# Residue by Residue: A Minibinder on a DUF4174 Domain-Containing Protein

The target is a DUF4174 domain-containing protein from Telluribacter.

Target sequence: MWIALIMMVWAGQEAPSLQSRIERMIWKNRIVLVYAPEEESDLLRAQKDILTSQPAELTDRDIVVIECVKDRLSMKDQGYLIRQFQSKPEAFGVWLIGKDGDLKLQSEHPVSMDKLMGLIDSMPMRRAEMKRHN

Starting minibinder sequence: SLFGLYEELVREIAGLYGEAMQRVYRIEAAEESGELTEEQSFEARRQLTRDFRAARSVVRSKPKYASVFANPEMRELLKRSEIYG

Predicted complex (target, then binder):
Amino acid sequence: MWIALIMMVWAGQEAPSLQSRIERMIWKNRIVLVYAPEEESDLLRAQKDILTSQPAELTDRDIVVIECVKDRLSMKDQGYLIRQFQSKPEAFGVWLIGKDGDLKLQSEHPVSMDKLMGLIDSMPMRRAEMKRHN
Amino acid sequence: SLFGLYEELVREIAGLYGEAMQRVYRIEAAEESGELTEEQSFEARRQLTRDFRAARSVVRSKPKYASVFANPEMRELLKRSEIYG
Repeated sequence: MWIALIMMVWAGQEAPSLQSRIERMIWKNRIVLVYAPEEESDLLRAQKDILTSQPAELTDRDIVVIECVKDRLSMKDQGYLIRQFQSKPEAFGVWLIGKDGDLKLQSEHPVSMDKLMGLIDSMPMRRAEMKRHN
Repeated sequence: SLFGLYEELVREIAGLYGEAMQRVYRIEAAEESGELTEEQSFEARRQLTRDFRAARSVVRSKPKYASVFANPEMRELLKRSEIYG
């Protein structure tokens, strides 16, 4: 009964917009946003392989990965990607959004884990986080 | 000097990030203790974002820093320093 009630409420709700999901993460998470025009994109697969190769490194830096595929996005979310990230609908893209909500990295090619972690680890906010946990 | 003003600007901005992080830690603690609900914590972080961006805008608009923003080489250094996140 409780599970069925939760499922009914969930099934009746409109999915949160990409913008709303990102806004709720500001000051909590860093975001790696990945976009591909197709589910079977080689660049999408390459980027996902990179990100899943070291899951502990993502968790340690509060990174949430958001995967966007054109055919699974609402028109509103496609427009948001174009306006805010200057996404090209027919091209792969990857973006790093800092905890402050600002864009820190943008690339039309997969980004290595070393480059991603190296950039984050150079940030004063990241260094302060590491001192707090030590 | 122009580089001296650049360094001062970076230090002021870094100070704003330090203040923001202290406020984040307080919001986290309040949520963990139950003083704030998840929704109240989100609203506090939204307000933090508005306050931080307003404060950063005030610092960047100070007349003493105008020469820093007018200089292409200083703007390039600032772009690299804006990786505070």

Every structure and every effect on binding described here was computed, not measured; the effects are likely, but remain unverified.

## Helix 2 over R24 and W27

The first candidate carried two substitutions on the binder's helix 2, F42Y and F52E. In the starting design, F42 lay against the target's R24, and F52 sat on the ring of the target's W27. Together the changes were predicted to weaken binding, so the starting design remained the parent sequence. Y42 still covered R24 and E52 still met W27, but the backbone of the binder's Y84 lost its hydrogen bond to the target's K104. A likely contributor is the charged glutamate, a poorer partner for an aromatic ring than phenylalanine, though the pair was not separated.

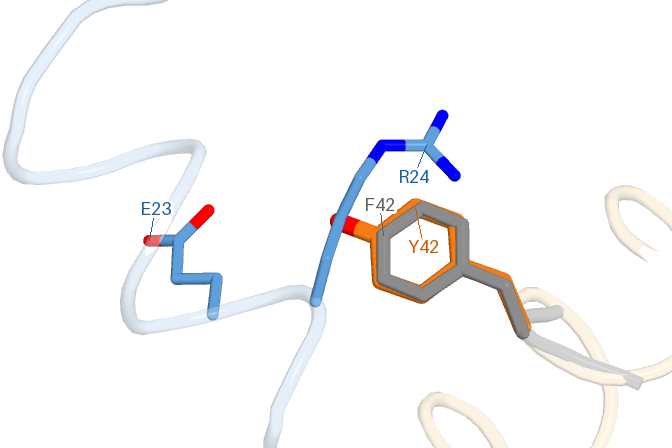
The F42Y substitution beside target residues E23 and R24, with the old side chain in gray, the new one in orange and the target in blue. The close-ups each come from a single predicted structure, whose polar contacts are dashed; the text goes by what most predictions agree on, which may be fewer bonds.

The second candidate combined F42I with R45T, also on helix 2. R45 had lain over target residues W27 and K28, and its side chain had hydrogen-bonded to the backbone of R24 and I26. The modelled interface deteriorated, and the parent sequence stayed as it was. I42 kept its contact with R24, but T45 only grazed I26 and W27. The binder also settled in a shifted position, where E28 and E39 lost their salt bridges with R132 and R24. Threonine is probably too short to replace arginine's reach, although F42I may have contributed.

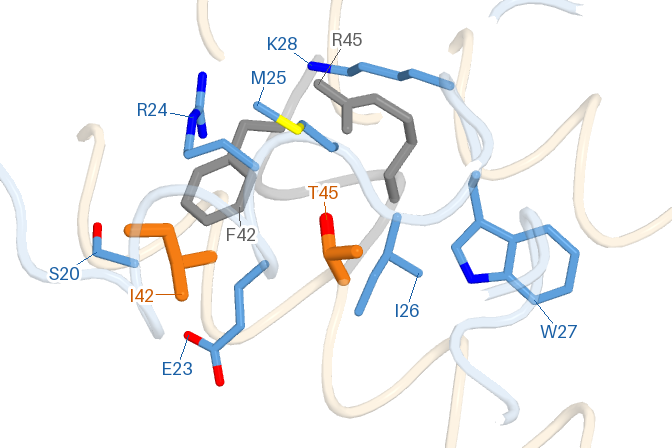
The F42I and R45T substitutions near target residues R24, I26, W27 and K28.

The third candidate paired Y25R, on helix 1, with F52I. Y25 had rested on the target's R132, and F52 on W27. Predicted binding was essentially unchanged, and the parent sequence was kept. Both new side chains made only slight contact with those same residues. The backbone of Y84 exchanged its bond to K104 for one to the backbone of M125. The contacts lost at positions 25 and 52 do not explain why the prediction held steady.

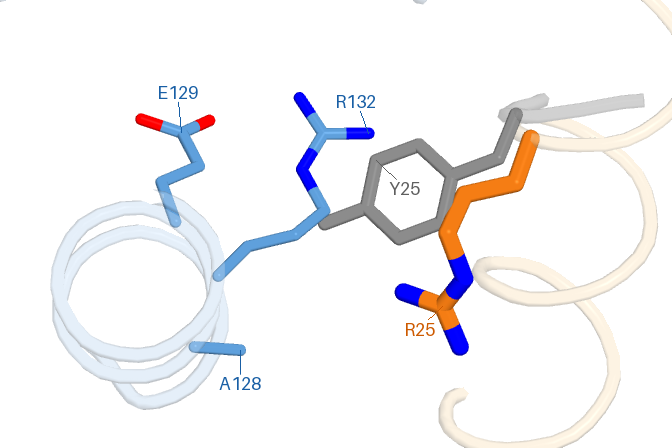
The Y25R substitution near target residues A128, E129 and R132.

## W27 and the Acidic Pair D100 and D102

Next came V24N, on helix 1, with E82G, in the loop near the binder's C-terminus. V24 had lain against the target's W27, while E82 had used its backbone to hydrogen-bond to K104. This time predicted affinity rose, and both substitutions were carried forward into a new parent sequence. N24 stayed against W27 and added a side-chain hydrogen bond to that residue's backbone. G82 kept the bond to K104, and after a shift in position R56 bridged D100 as well as D102. The polar asparagine offers a bond that valine could not, a plausible source of the gain, but the effect of E82G was not isolated.

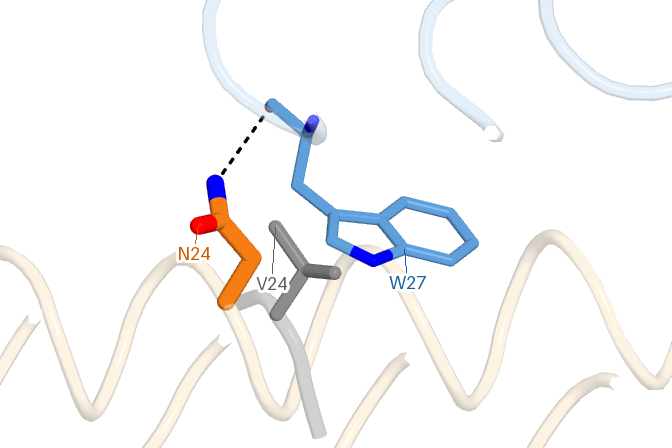
The V24N substitution at target residue W27.

Y25R was then tried again, now with R56K on helix 2. Y25 still lay against R132, and R56 formed salt bridges with the target's D100 and D102. The pair left predicted affinity about level, so the parent sequence did not change. R25 remained against R132 despite their like charges, and K56 kept only the bridge to D102. F52 reached D100, while R53 lost a hydrogen bond to that residue's backbone. Lysine keeps the positive charge that suits this acidic pair, which may be why little was lost.

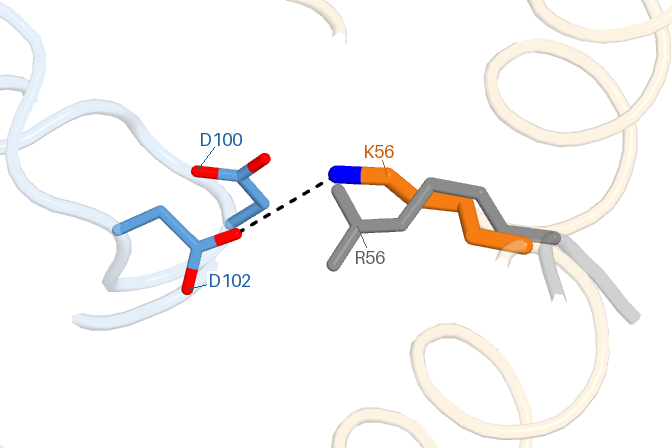
The R56K substitution facing target residues D100 and D102.

The following candidate changed two helix 2 positions, T49N and R56N. T49 had hydrogen-bonded to W27, and R56 had bridged D100 and D102. Predicted binding was again unchanged, and the parent sequence stood. N49 kept the bond to W27, touched I26 and D100, and hydrogen-bonded to the backbone of D100. N56 had no steady partner on the target. The new contacts at position 49 may have offset the lost salt bridges.

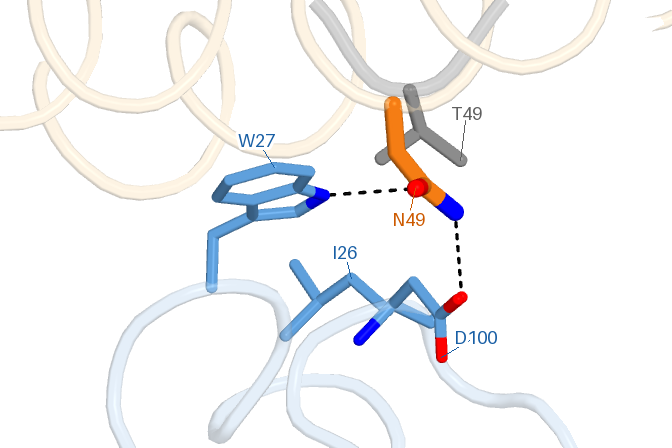
The T49N substitution among target residues I26, W27 and D100.

Y17K, on helix 1, was joined with F42D. Y17 had hydrogen-bonded to D100 and lain against D100, P124 and M125; F42 had covered E23 and R24. Predicted affinity fell sharply, and neither substitution was kept. K17 formed a salt bridge with D100 but lost P124 and came close to the like-charged K104. D42 touched only R24, and the salt bridge between E39 and R24 disappeared. Giving up tyrosine's aromatic surface probably hurt, but the share owed to F42D is unknown.

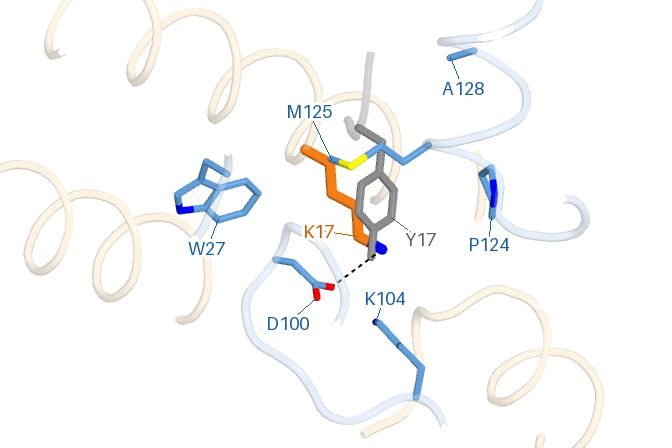
The Y17K substitution among target residues D100, K104, P124 and M125.

## From R24 to the Target's C-Terminal Helix

The next candidate held E39K, on helix 2, and R80K, on helix 4. E39 had formed a salt bridge with the target's R24, while R80 had only light contact with L119 and S122. The combination was predicted to weaken binding, leaving the parent sequence in place. K39 found no steady partner, whereas the backbone of K80 gained a hydrogen bond to S122. The likeliest cause is the reversed charge at position 39, since lysine would repel R24 rather than attract it.

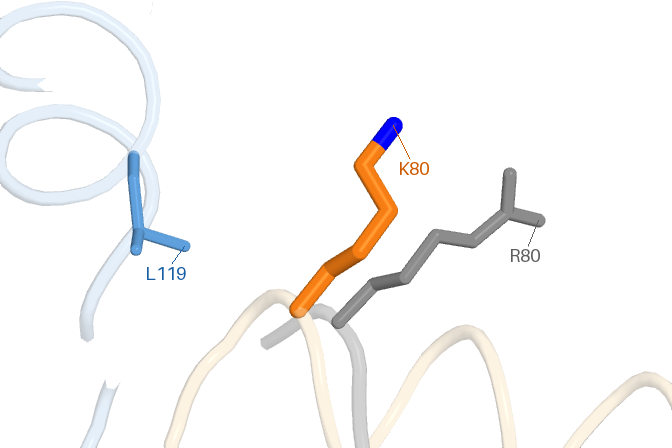
The R80K substitution near target residue L119.

R56K returned, this time with S81K on helix 4. R56 bridged D100 and D102; S81 lightly touched S122, M123 and P124. The modelled interface improved, and both substitutions entered the parent sequence. K56 held both salt bridges. K81 hydrogen-bonded to the backbone of S122, although it also sat near the like-charged R127, and Y17 gained a hydrogen bond to K104. Because R56K had made little difference alongside Y25R, S81K may account for more of the gain, but it was not tested alone.

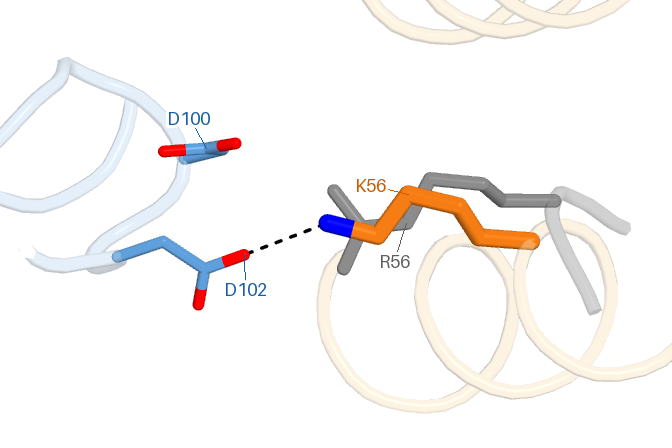
The R56K substitution facing target residues D100 and D102, shown in the candidate that also carried S81K.

Then M21Y, on helix 1, was combined with I83L in the C-terminal loop. M21 had lain against the target's M125, A128 and E129, and I83 had lightly met P124. Predicted affinity increased, and the two substitutions became part of the parent sequence. Y21 covered M125, E129 and R132, while L83 made fuller contact with P124. The broader aromatic side chain may have helped by reaching R132, though the two changes cannot be credited separately.

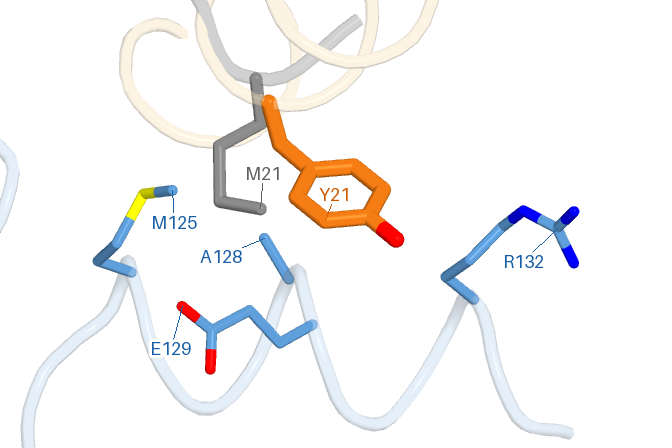
The M21Y substitution among target residues M125, A128, E129 and R132.

## Helix 1 across W27 and M125

N24R and L48V came next, on helices 1 and 2. N24 had lain against W27 and hydrogen-bonded to its backbone, and L48 had also covered W27. Predicted binding was reduced, so the parent sequence was retained. R24 of the binder preserved the hydrogen bond and extended to the target's K28; V48 still touched W27, but R45 moved off that ring. Bringing a second positive charge up to K28 may have been unfavorable, and valine's smaller surface may have added to the loss.

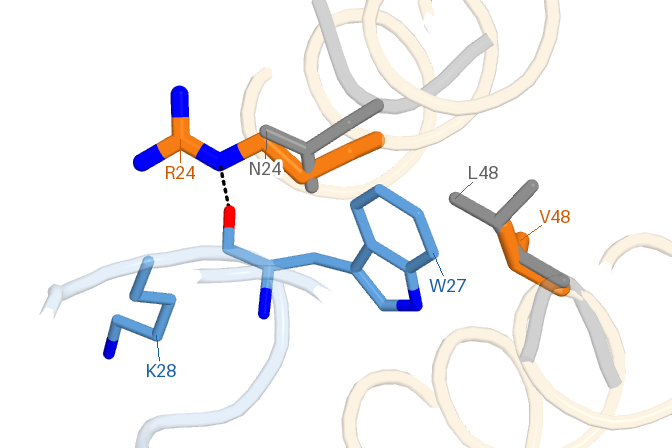
The N24R and L48V substitutions near target residues W27 and K28.

Position 21 was revisited with Y21W, alongside L83V. Y21 had contacted M125, E129 and R132, and L83 had lain against P124. Predicted affinity neither rose nor fell appreciably, and the parent sequence was unchanged. W21 gave up R132 but spread over W27, K99, M125, A128 and E129, while V83 stayed on P124. Another large aromatic side chain evidently suited the model about as well here, at least in this pairing.

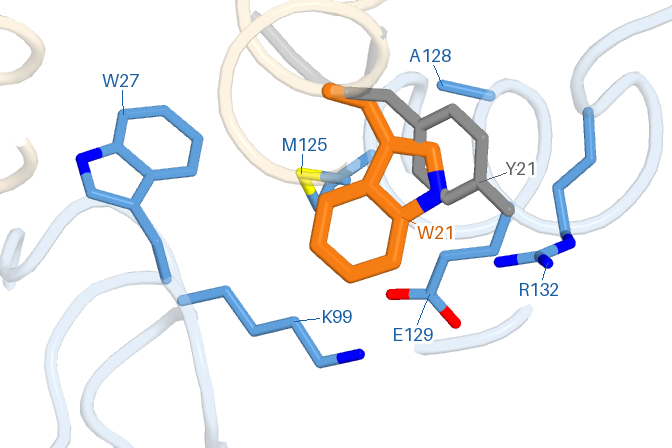
The Y21W substitution among target residues W27, K99, M125, A128, E129 and R132.

Two neighboring parts of helix 1 changed in A20M and N24Y. Both A20 and N24 had lain against W27, with N24 also bonded to its backbone. The modelled interface deteriorated, and the parent sequence remained. M20 and Y24 both stayed on W27, and Y24 reached K28, but the hydrogen bond from position 24 was gone. Its loss, or the crowding of two larger side chains, could explain the decline.

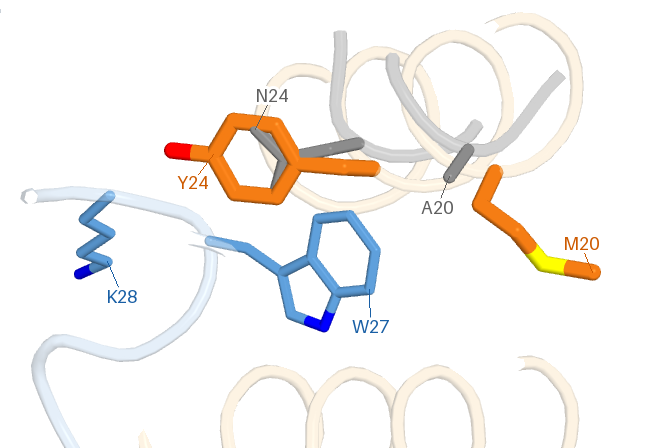
The A20M and N24Y substitutions near target residues W27 and K28.

A20K was paired with E39Q. A20 had rested on W27, and E39 had formed its salt bridge with R24. Predicted affinity decreased, so neither change was adopted. K20 still met W27, but Q39 only skimmed R24. Glutamine is neutral and cannot form a salt bridge, a probable part of the loss, though A20K may also have mattered.

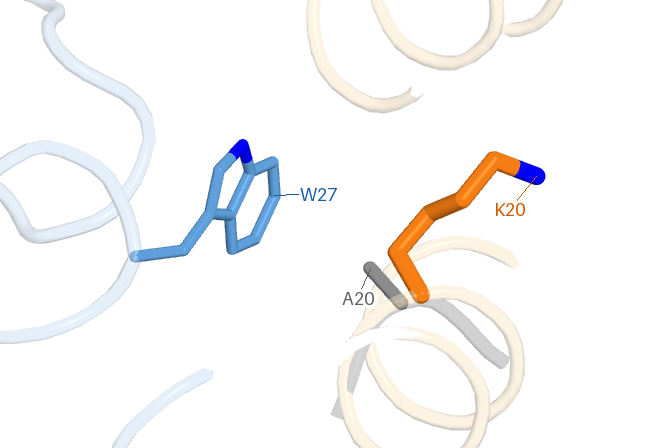
The A20K substitution at target residue W27.

## F52, K81 and the C-Terminal Loop

F52L was first tried with K81D. F52 had covered W27 and D100; K81 had lightly touched S122, M123 and P124. The pair was predicted to weaken binding, and the parent sequence was kept. L52 held W27 but lost D100, D81 made the same light contacts as before, and the backbone of G82 lost its hydrogen bond to K104. The contacts do not show which substitution was responsible.

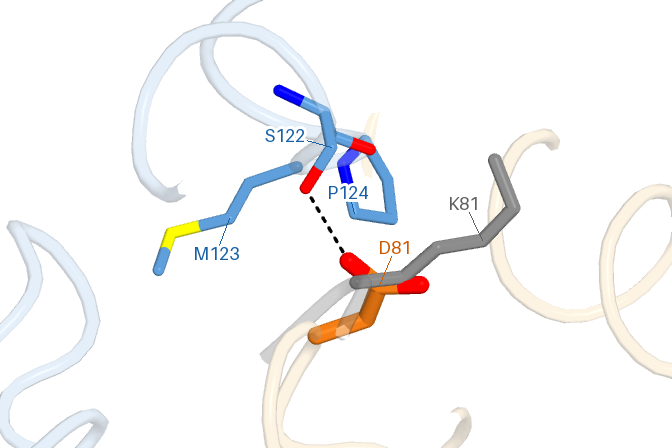
The K81D substitution near target residues S122, M123 and P124.

F52L appeared again with F3M. F3, on helix 1, had no steady contact with the target, and F52 covered W27 and D100 as before. Predicted binding was unchanged, and so was the parent sequence. M3 also stayed clear of the target. L52 kept W27 but not D100, while K56 regained a salt bridge with D100. Leucine is still hydrophobic, which may be enough against W27.

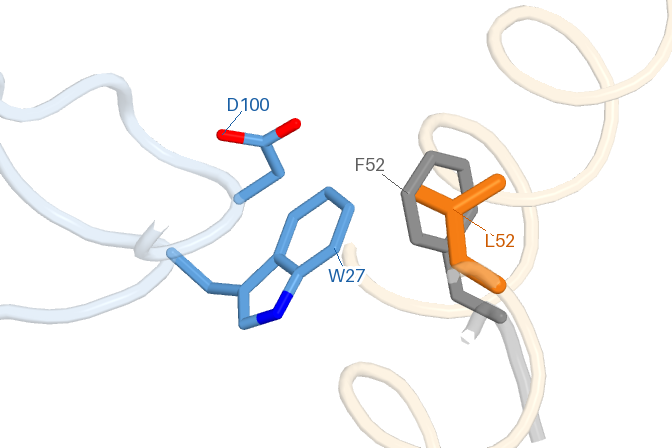
The F52L substitution at target residues W27 and D100.

In another pairing, F52L accompanied G82E. G82 had hydrogen-bonded to K104 through its backbone. Predicted affinity dropped by a large margin, and the parent sequence stood. L52 remained on W27, but E82 hardly met K104 and the backbone bond was lost. Since F52L had been tolerated beside F3M, G82E is the stronger suspect. Yet the starting design also had glutamate here and made that bond, so the contacts do not explain why it failed in this setting.

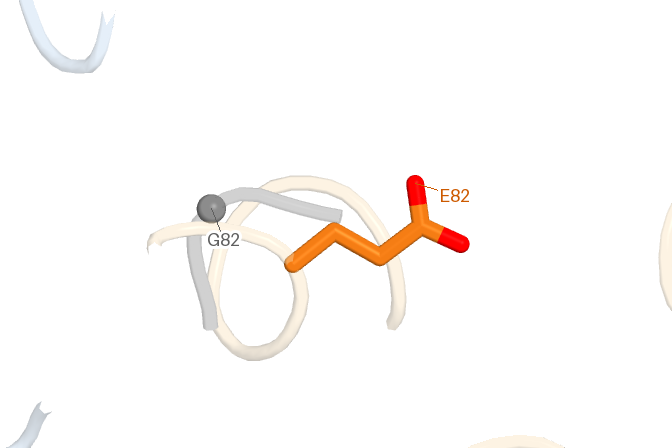
The G82E substitution, with the old binder laid onto the new pose and no target residue close enough to be drawn.

Two phenylalanines were introduced together as G18F, on helix 1, and T49F, on helix 2. G18 had only slight contact with A128, and T49 had hydrogen-bonded to W27. The prediction was no different overall, and the parent sequence was left alone. F18 lay against A128, and F49 against I26 and D100, but the bond to W27 was lost, as was the salt bridge between R53 and D102. The added hydrophobic contact may have balanced the lost polar ones.

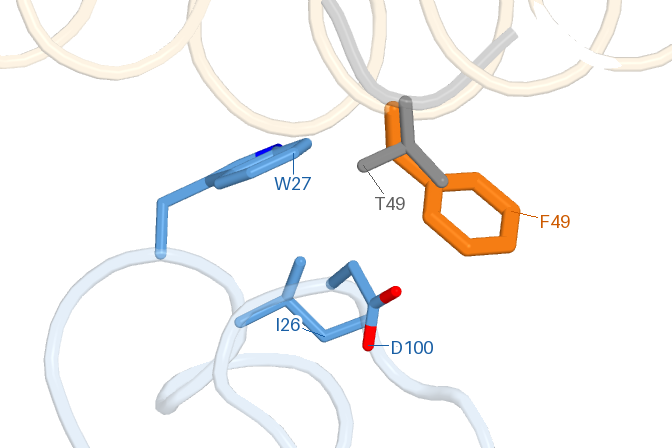
The T49F substitution among target residues I26, W27 and D100.

R45N and K81H formed the next candidate. R45 had lain over W27 and K28, and K81 had lightly touched S122, M123 and P124. The modelled interface deteriorated severely, and the parent sequence was retained. N45 only brushed W27 and K28, and N24 lost its hydrogen bond to W27's backbone, even though H81 gained one to the backbone of S122. Asparagine's shorter side chain probably left W27 less covered, but K81H was not isolated.

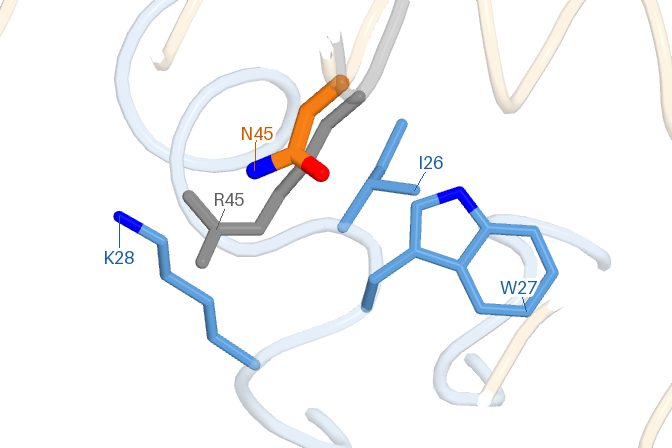
The R45N substitution near target residues I26, W27 and K28.

## The Complete Interface

The best design overall was the parent sequence completed by M21Y and I83L, which also carried V24N, E82G, R56K and S81K. Its predicted affinity was far higher than that of the starting design, and the model was confident in its interface.

Final sequence: SLFGLYEELVREIAGLYGEAYQRNYRIEAAEESGELTEEQSFEARRQLTRDFRAAKSVVRSKPKYASVFANPEMRELLKRKGLYG

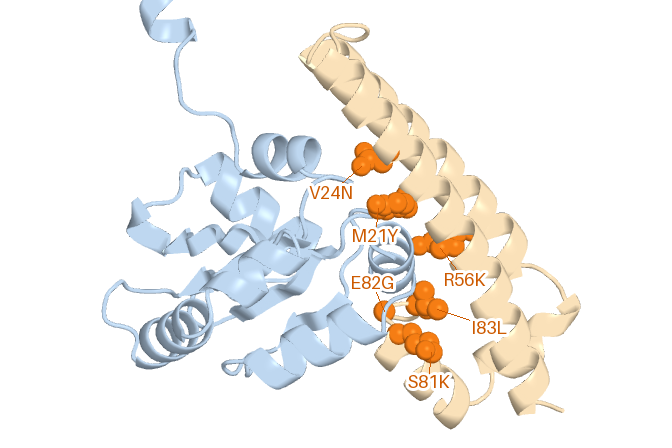
The whole final complex, with the target in pale blue, the binder in pale orange and the side chains that differ from the start as orange spheres.

## What This Target Wants from a Binder

The target's W27 is the center of the interface. Against it, the predictions favor a small A20, a polar N24 that can bond to the backbone of W27, a hydrophobic L48 and a long, positively charged R45. Larger side chains at 20 and shorter ones at 45 appeared only in weaker candidates, always with a partner change. Position 52 favors a hydrophobic side chain: leucine and isoleucine were each tolerated in at least one pairing, while glutamate came with a loss. Position 49 was flexible.

Beside W27, the target's R24 favors a negative charge at E39; lysine and glutamine there both accompanied losses. F42 also covers R24, and every replacement tried came with a decline, though never in isolation.

The acidic D100 and D102 favor Y17 and positive charges at R53 and K56. R53 was never varied, and position 56 is not strict, since asparagine was tolerated beside T49N.

Toward the target's C-terminal helix, the predictions favor a large aromatic side chain at 21 and a hydrophobic one at 83, where leucine and valine served similarly in their pairings. Position 25 tolerated a swap to arginine. Glycine at 82 and lysine at 81 belong to the best design, and aspartate at 81 or a return to glutamate at 82 is best avoided, with the caution that both were tested only in pairs.